User: The target is a DUF2147 domain-containing protein from Arundinibacter roseus: MKCLWSMLLLLATVTASAQTTSNDITGKWMAEDGSARFEIYKSGNEYRGKITWLKNPKGSKATDQRNPDKSLRNRPILGLEILTGLKYHPSENTWNGGRLYSPENGVYADASVTRVDINTIKIQGRKYGVAKTKTWKRYED

The starting nanobody is: QVQLQESGGGLVQPGGSLRLSCAASGTDSLGFYLGWYRQAPGKERELVASIKIDGRTEYAESVEGRFTISRDNVKNTLYLQMNSLKPEDTAMYYCRDEDDNSWGQGTQVTVSS

Modelled complex:
């Protein structure tokens, strides 16, 4: 009788652990202010994120004109991978070690992601001891 | 949402200098992309200077060589050093955190003989 109870406890811990998956941040996301939409996806051994829609796609926001690298300035902003190199860390339940790029500012920063709930993530950029956090909301077509 | 407060404005003679400061209050810090703007009566608000976290700056042509934007990440403060002030520099000066689209309340600069 005690052995069956112990086996049930082990199964409960395995299933609870399996519900905290490295793919919790994948899918379709939008900026909280509605200005842009993104997709986060797994690519090889890392997570990446790209711009899939812009509220105002015309003018200077059409190409990456503010990039510090002149050779990148004619690339389109739509479809641009702005999150790269994120890796899941189970002990912290975070996706970190990545890079964030803001085409609006032309600034690169270190990236980390925390899941608040199934429909809400926080994206932090950090550079030179300064950190900024944005909130993205999951959306459906 | 960051709350921004400018200080350092005032009345100064032509050729004088002022140093404006902008600090964040509340729980957030100043962001990666910051700017000083000004608005004279009857005119549109215009960019005066901007600074990015990596040190890149931009200046309006009318102030280049006279004004210097800087930031102190330890004090979480943005500065505008204004030298060789002219009557046409008279305006309300605002700081802006471009990451949050947050504006300060403004500080008045008046340059008069």
């Amino acid at each position: 009788m005690k052995c069956l109870w112990s086996m049930l406890l082990l199964l409960a811990t395995v299933t609870a652990s399996a519900q905290t998956t490295s793919n919790d941040i994948t899918g379709k996301w939008m900026a909280e202010d509605g200005s842009a939409r993104f997709e986060i996806y797994k690519s090889g051994n890392e997570y990446r994120g790209k711009i899939t829609w812009l509220k105002n796609p015309k003018g200077s926001k059409a190409t990456d004109q503010r990039n510090p690298d002149k050779s990148l300035r004619n690339r389109p902003i739509l479809g641009l991978e702005i999150l790269t190199g994120l890796k899941y860390h189970p002990s912290e339940n975070t996706w970190n070690g990545g890079r964030l790029y803001s085409p609006e500012n032309g600034v690169y920063a270190d990236a980390s992601v925390t899941r608040v709930d199934i429909n809400t993530i926080k994206i932090q950029g950090r550079k030179y001891g300064v950190a900024k956090t944005k909130t993205w909301k999951r959306y459906e077509d | 949402q960051v709350q921004l407060q400018e200080s350092g404005g005032g009345l100064v003679q032509p050729g004088g200098s002022l140093r404006l400061s902008c600090a964040a209050s509340g729980t957030d810090s100043l962001g990666f992309y910051l700017g000083w703007y000004r608005q004279a009566p009857g005119k549109e608000r215009e960019l005066v200077a901007s600074i990015k976290i990596d040190g890149r700056t931009e200046y309006a042509e009318s102030v280049e060589g006279r004004f210097t934007i800087s930031r102190d990440n330890v004090k979480n403060t943005l500065y505008l050093q204004m030298n060789s002030l002219k009557p046409e520099d008279t305006a309300m000066y605002y700081c802006r955190d471009e990451d949050d689209n947050s504006w300060g309340q403004g500080t008045q600069v008046t340059v008069s003989s």

Model: The structures and the effects of every change are inferred from computed predictions, not measured.

User: Would changing binder Tyr33 to Thr, Ile53 to Val and Glu98 to Tyr be expected to raise or lower binding? Tyr33 rests against target Asn105, and Ile53 against target Val107, Lys127, Tyr128 and Val130. Glu98 has no steady partner.

Model: Raise it, most likely, so this variant becomes the reference. Thr33 hydrogen-bonds to target Asn105, Val53 keeps its partners except Lys127, and Tyr98 grazes target Glu104. A short polar side chain may suit Asn105, but no single change can be credited.

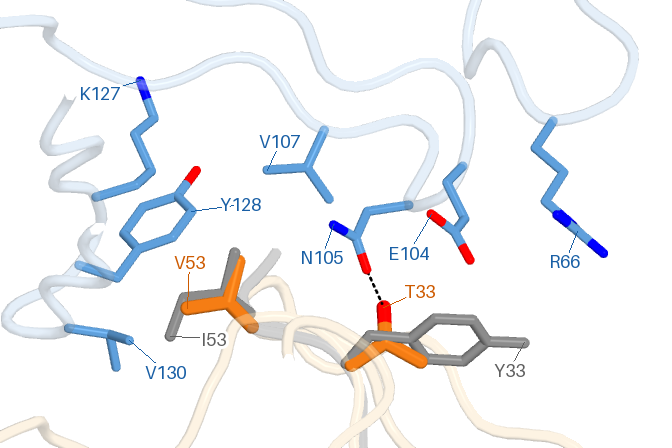
Ile53 to Val and Tyr33 to Thr near target Asn105, Val107 and Tyr128, with old side chains gray, new ones orange and the target blue. Only one of the repeated predictions is pictured each time, with dashes for its possible hydrogen bonds; some don't hold up in repeat predictions, and the text doesn't count them.

User: Does predicted binding get worse or better with Phe32 to Trp, Lys52 to Leu and Asp54 to Tyr? Phe32, in CDR1, nestles among target residues including Val107, Ala109, Gly125 and Val130. In CDR2, Lys52 bonds to target Asn105's backbone and Asp54 touches target Tyr128.

Model: Far worse, most likely, with no reliable placement on the target. Tryptophan may be too bulky, though any of the changes could be responsible.

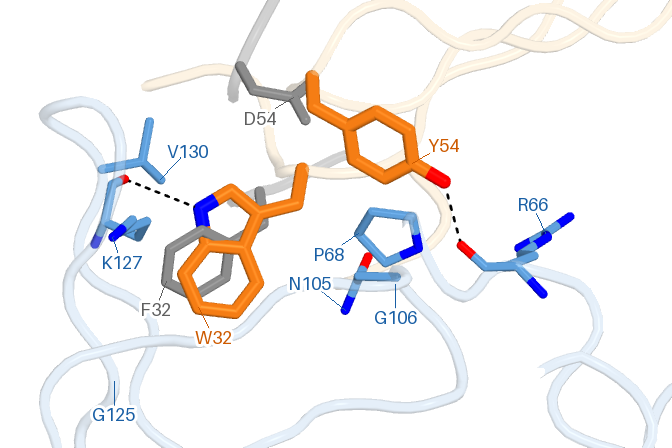
Phe32 to Trp and Asp54 to Tyr, with target Asn105, Gly125, Lys127 and Val130.

User: Should I expect Asp100 to Gln to boost binding? This CDR3 aspartate forms a salt bridge with target Lys132.

Model: No, expect a decline. Neutral glutamine still touches Lys132 but cannot pair with its charge, and binder Asp97 loses its own bridge to that lysine. Weaker charge attraction is a plausible cause.

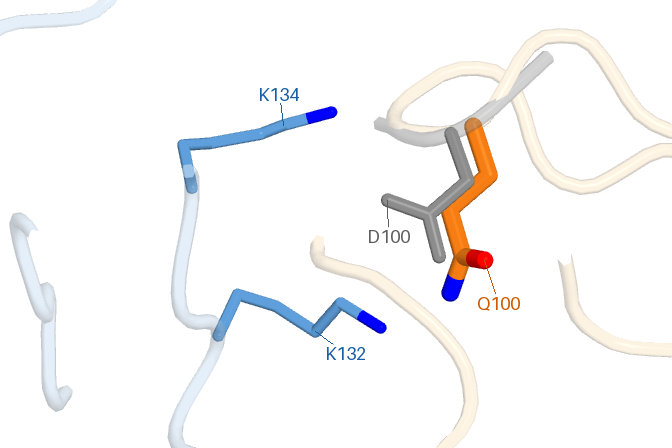
Asp100 to Gln beside target Lys132 and Lys134.

User: What would you expect Asn101 to Asp to do to binding, if anything? Asn101 makes no lasting target contact.

Model: Probably nothing, so the reference stays. The added charge finds no target partner either.

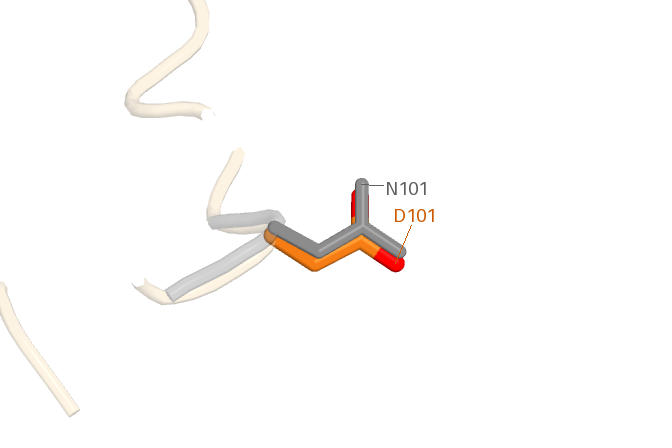
Asn101 to Asp, with no target residue close enough to draw.

User: Suppose Lys52 to Ser, Arg56 to Lys and Asp99 to Val are introduced. Lys52 and Arg56 bond to the target backbone at Asn105 and Gly106 respectively, and Asp99 bonds to target Asn105 and Lys134. What happens?

Model: Binding is predicted to weaken sharply, and no dependable pose emerges. Disturbing several hydrogen bonds together may explain it, but the effects cannot be separated.

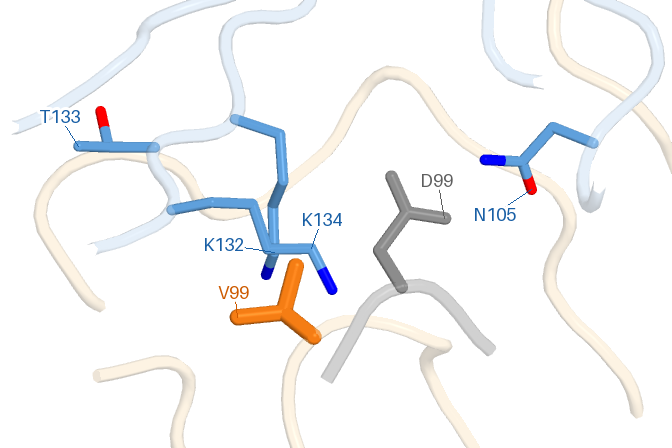
Asp99 to Val, laid onto the reference pose near target Asn105, Lys132 and Lys134.

User: With Ser29 to Gly, would the binder be expected to hold on more firmly? Ser29 bonds to target Ala131's backbone and, through its own backbone, to target Lys132.

Model: No, it is predicted to hold about as firmly as before. The Ala131 bond goes while the Lys132 bond survives, suggesting the hydroxyl is dispensable.

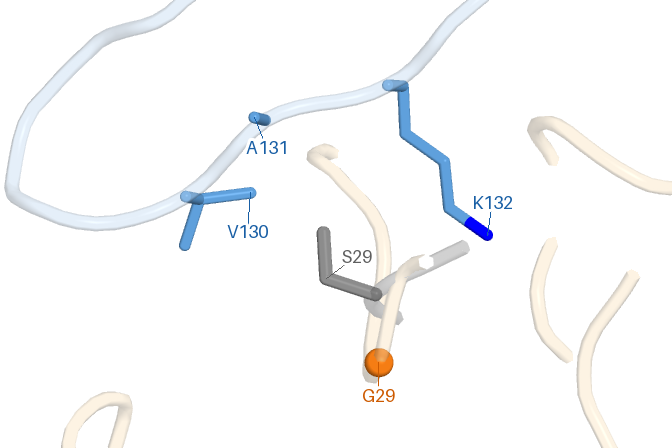
Ser29 to Gly beside target Val130, Ala131 and Lys132.

User: Would Phe32 to Ile alone be expected to raise or lower binding? It replaces the ring lying among target Val107, Ala109, Gly125 and Val130.

Model: Lower it greatly, most likely. The binder can no longer be placed with confidence. Isoleucine is also hydrophobic, so this site seems to need the ring's size and flat shape.

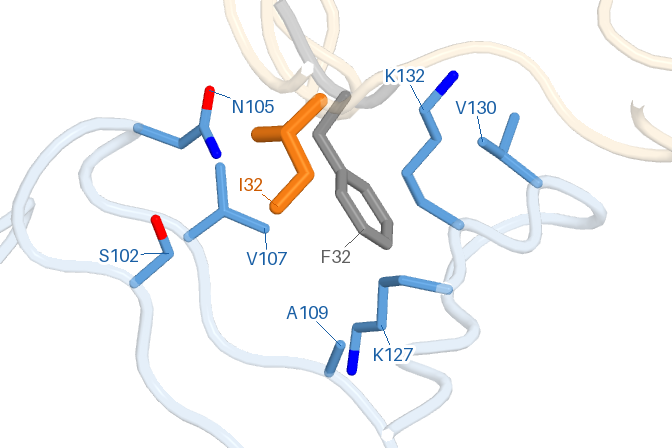
Phe32 to Ile, laid onto the reference pose among target Val107, Ala109 and Val130.

User: Is predicted binding worse or better with Ser29 to Tyr, replacing the side chain that bonds to target Ala131?

Model: Most likely neither, so Ser29 stays. Tyrosine lies against target Val130 and Ala131 and keeps the backbone bond to target Lys132. As with glycine, the backbone appears to matter more than the side chain.

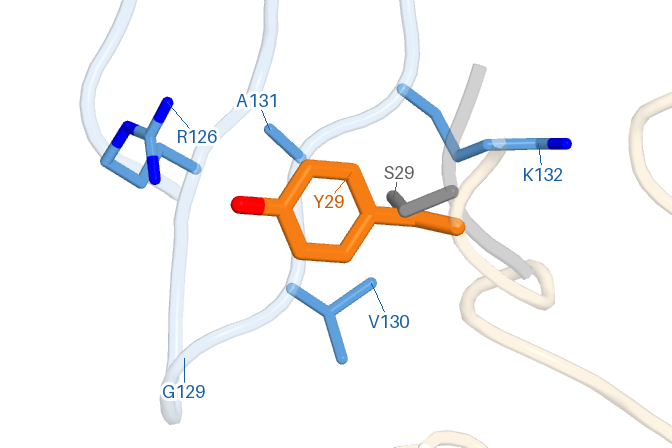
Ser29 to Tyr near target Val130, Ala131 and Lys132.

User: Should I expect a boost from Phe32 to Leu with Asp54 to Arg? Phe32 covers the target's Val107 patch, and Asp54 touches its Tyr128.

Model: No, expect a steep decline, with the pose left uncertain. Losing the ring could suffice, judging by isoleucine, though the charge reversal may contribute.

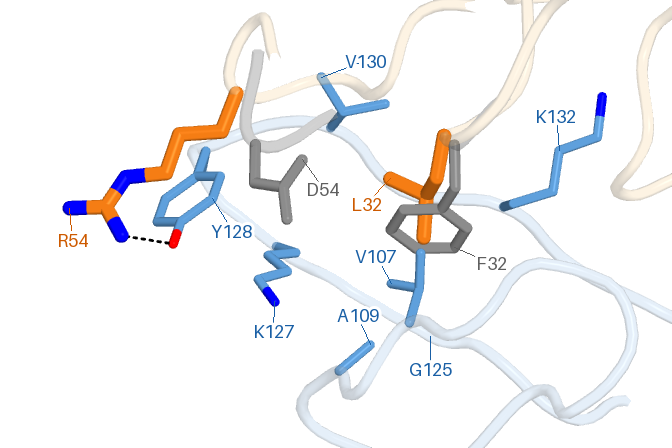
Phe32 to Leu and Asp54 to Arg, with target Val107, Tyr128 and Val130.

User: What would you expect from Ser29 to Phe, Phe32 to Val and Val53 to Phe? Ser29 bonds to target Ala131 and Lys132, while Phe32 and Val53 share target Val107 and Val130.

Model: Much weaker binding is predicted, with no trustworthy pose. That fits a need for Phe32, although a ring at binder position 53 might also crowd the patch.

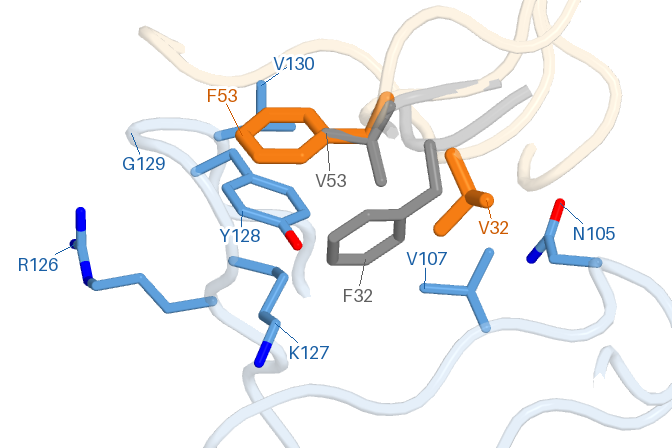
Phe32 to Val and Val53 to Phe, laid onto the reference pose near target Val107, Tyr128 and Val130.

User: Suppose Asp28 to Ile and Asn101 to Asp come together. Asp28 brushes target Lys132 and Thr133, and Asn101 has no steady partner. What happens to predicted binding?

Model: Probably little change at all, and neither is kept. Neither new residue steadily engages the target, consistent with both being peripheral.

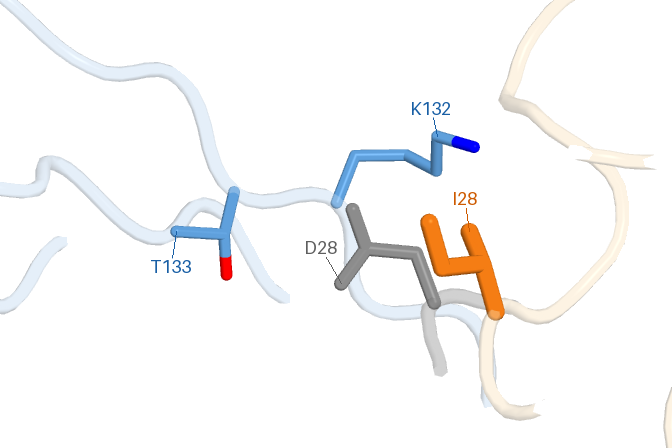
Asp28 to Ile near target Lys132 and Thr133.

User: Would Val53 to Glu be expected to give a firmer hold? Val53 sits against target Val107, Tyr128 and Val130.

Model: No, the predicted hold is less firm. Glutamate loses Val107, and binder Lys52 and Arg56 lose their bonds to the target backbone. A charge probably suits this nonpolar surface poorly.

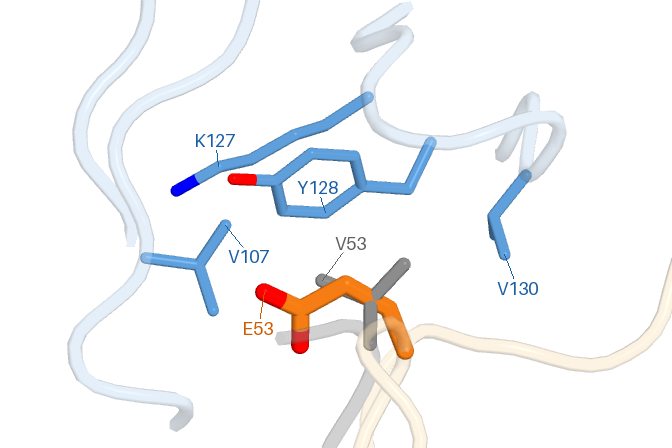
Val53 to Glu among target Val107, Lys127, Tyr128 and Val130.

User: Would Asp28 to Ile with Lys52 to Ala be expected to raise or lower binding? Asp28 skims target Lys132 and Thr133, and Lys52 bonds to target Asn105's backbone.

Model: Raise it, most likely, making this the new reference. Ile28 grazes target Lys132 and Ala52 grazes target Val107. Binder Thr33 now makes backbone hydrogen bonds with target Asn105, while binder Asp97 and Asp100 lose their bridges to Lys132, so those appear not to be essential. Since Ile28 shows no benefit in its earlier pairing, the gain may come from the shorter Ala52 letting Thr33 settle against Asn105, though that change is never tried alone.

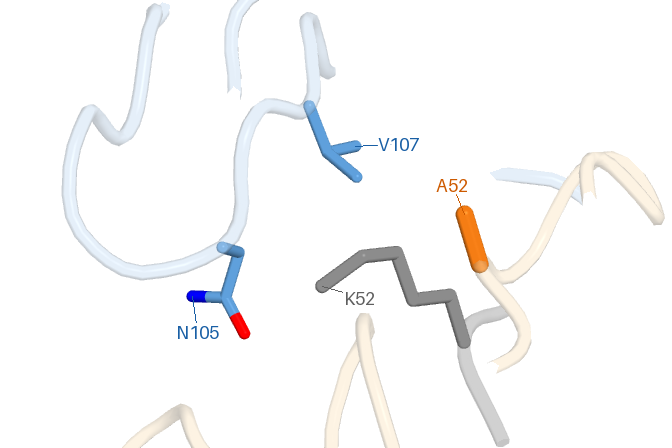
Lys52 to Ala beside target Asn105 and Val107.

User: Does predicted binding get worse or better with Glu58 to Asp? This CDR2 glutamate has no stable target contact.

Model: Better, most likely, and the change joins the reference. Asp58 has no steady partner either, and binder Arg96 loses a salt bridge with target Glu104. The contacts do not explain the gain.

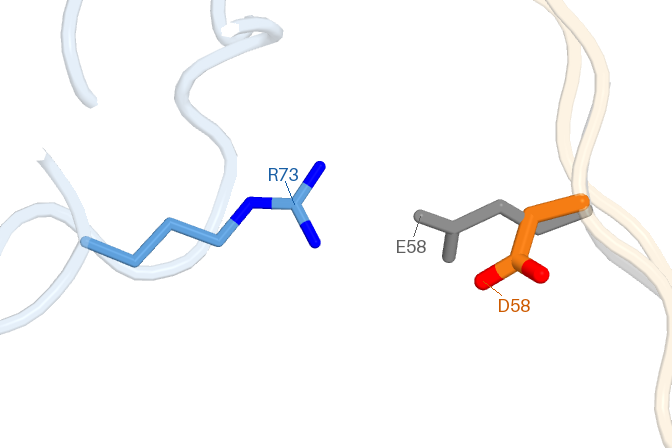
Glu58 to Asp, with target Arg73.

User: Should I expect Leu30 to Glu to boost binding? Leu30, in CDR1, only brushes target Val130 and Lys132.

Model: No, expect a large decline and no reliable pose. Such light contacts hardly account for that; perhaps leucine supports the loop carrying binder Phe32.

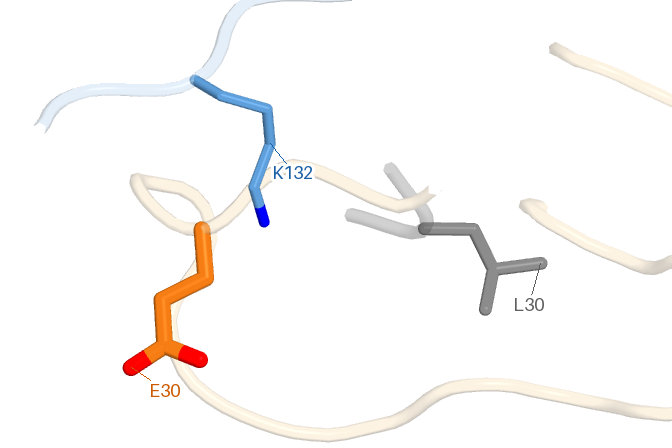
Leu30 to Glu, laid onto the reference pose near target Lys132.

User: What would Leu30 to Glu, Val53 to Ala and Tyr98 to Glu do together? Leu30 skims target Val130 and Lys132, Val53 meets the target's Val107 patch, and Tyr98 now leans on target Arg66.

Model: They are predicted to weaken binding severely, leaving the placement unresolved. Glu30 does that alone, so little can be learned about the other two changes.

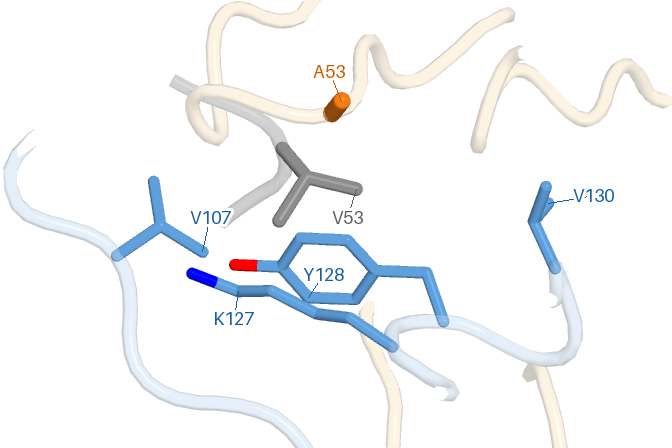
Val53 to Ala among target Val107, Lys127, Tyr128 and Val130.

User: Suppose Thr33 to Ser and Asp99 to Glu are introduced. Both old residues hydrogen-bond to target Asn105, and Asp99 also forms a salt bridge with target Lys134. What happens?

Model: Binding is expected to weaken greatly, and no convincing pose remains. Both changes preserve the polar group, which suggests that exact shape or reach matters at one or both positions.

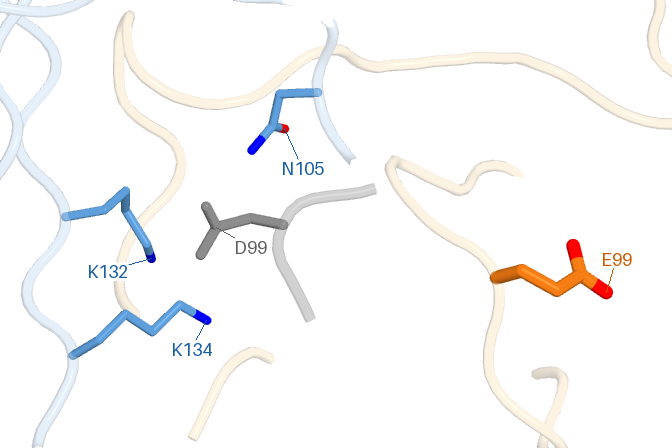
Asp99 to Glu, laid onto the reference pose near target Asn105, Lys132 and Lys134.

User: Which design comes out best, and what does this target want?

Model: The best carries Asp28 to Ile, Tyr33 to Thr, Lys52 to Ala, Ile53 to Val, Glu58 to Asp and Glu98 to Tyr. It is predicted to bind far better than the start, with a confidently modelled interface: QVQLQESGGGLVQPGGSLRLSCAASGTISLGFTLGWYRQAPGKERELVASIAVDGRTDYAESVEGRFTISRDNVKNTLYLQMNSLKPEDTAMYYCRDYDDNSWGQGTQVTVSS

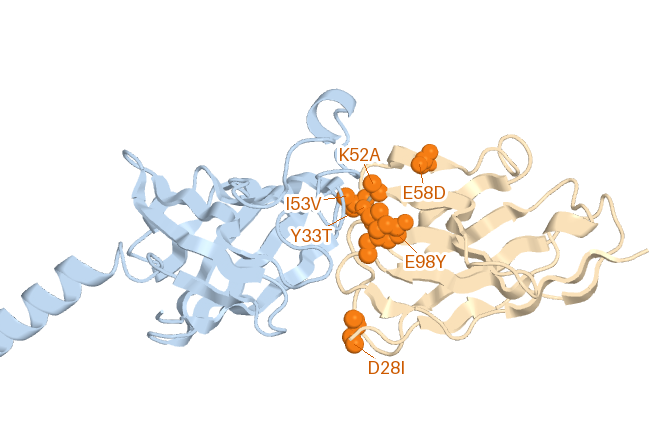
The final complex, with the target pale blue, the binder pale orange and side chains that differ from the start as orange spheres.

The predictions favor a nonpolar center: binder Phe32 against target Val107, Ala109, Gly125 and Val130, with a compact hydrophobic residue such as Val53 reaching target Tyr128. Beside it they favor short polar side chains, with binder Thr33 and Asp99 bonding to target Asn105 and Asp99 pairing with target Lys134. Binder position 29 contributes a backbone bond and tolerates very different side chains.

Elsewhere in the binder, they favor keeping Asp100 over glutamine, Asp58 for unclear reasons, and probably a small Ala52. They disfavor replacing Phe32, putting glutamate at 30 or 53, and altering Thr33 and Asp99 together, even conservatively.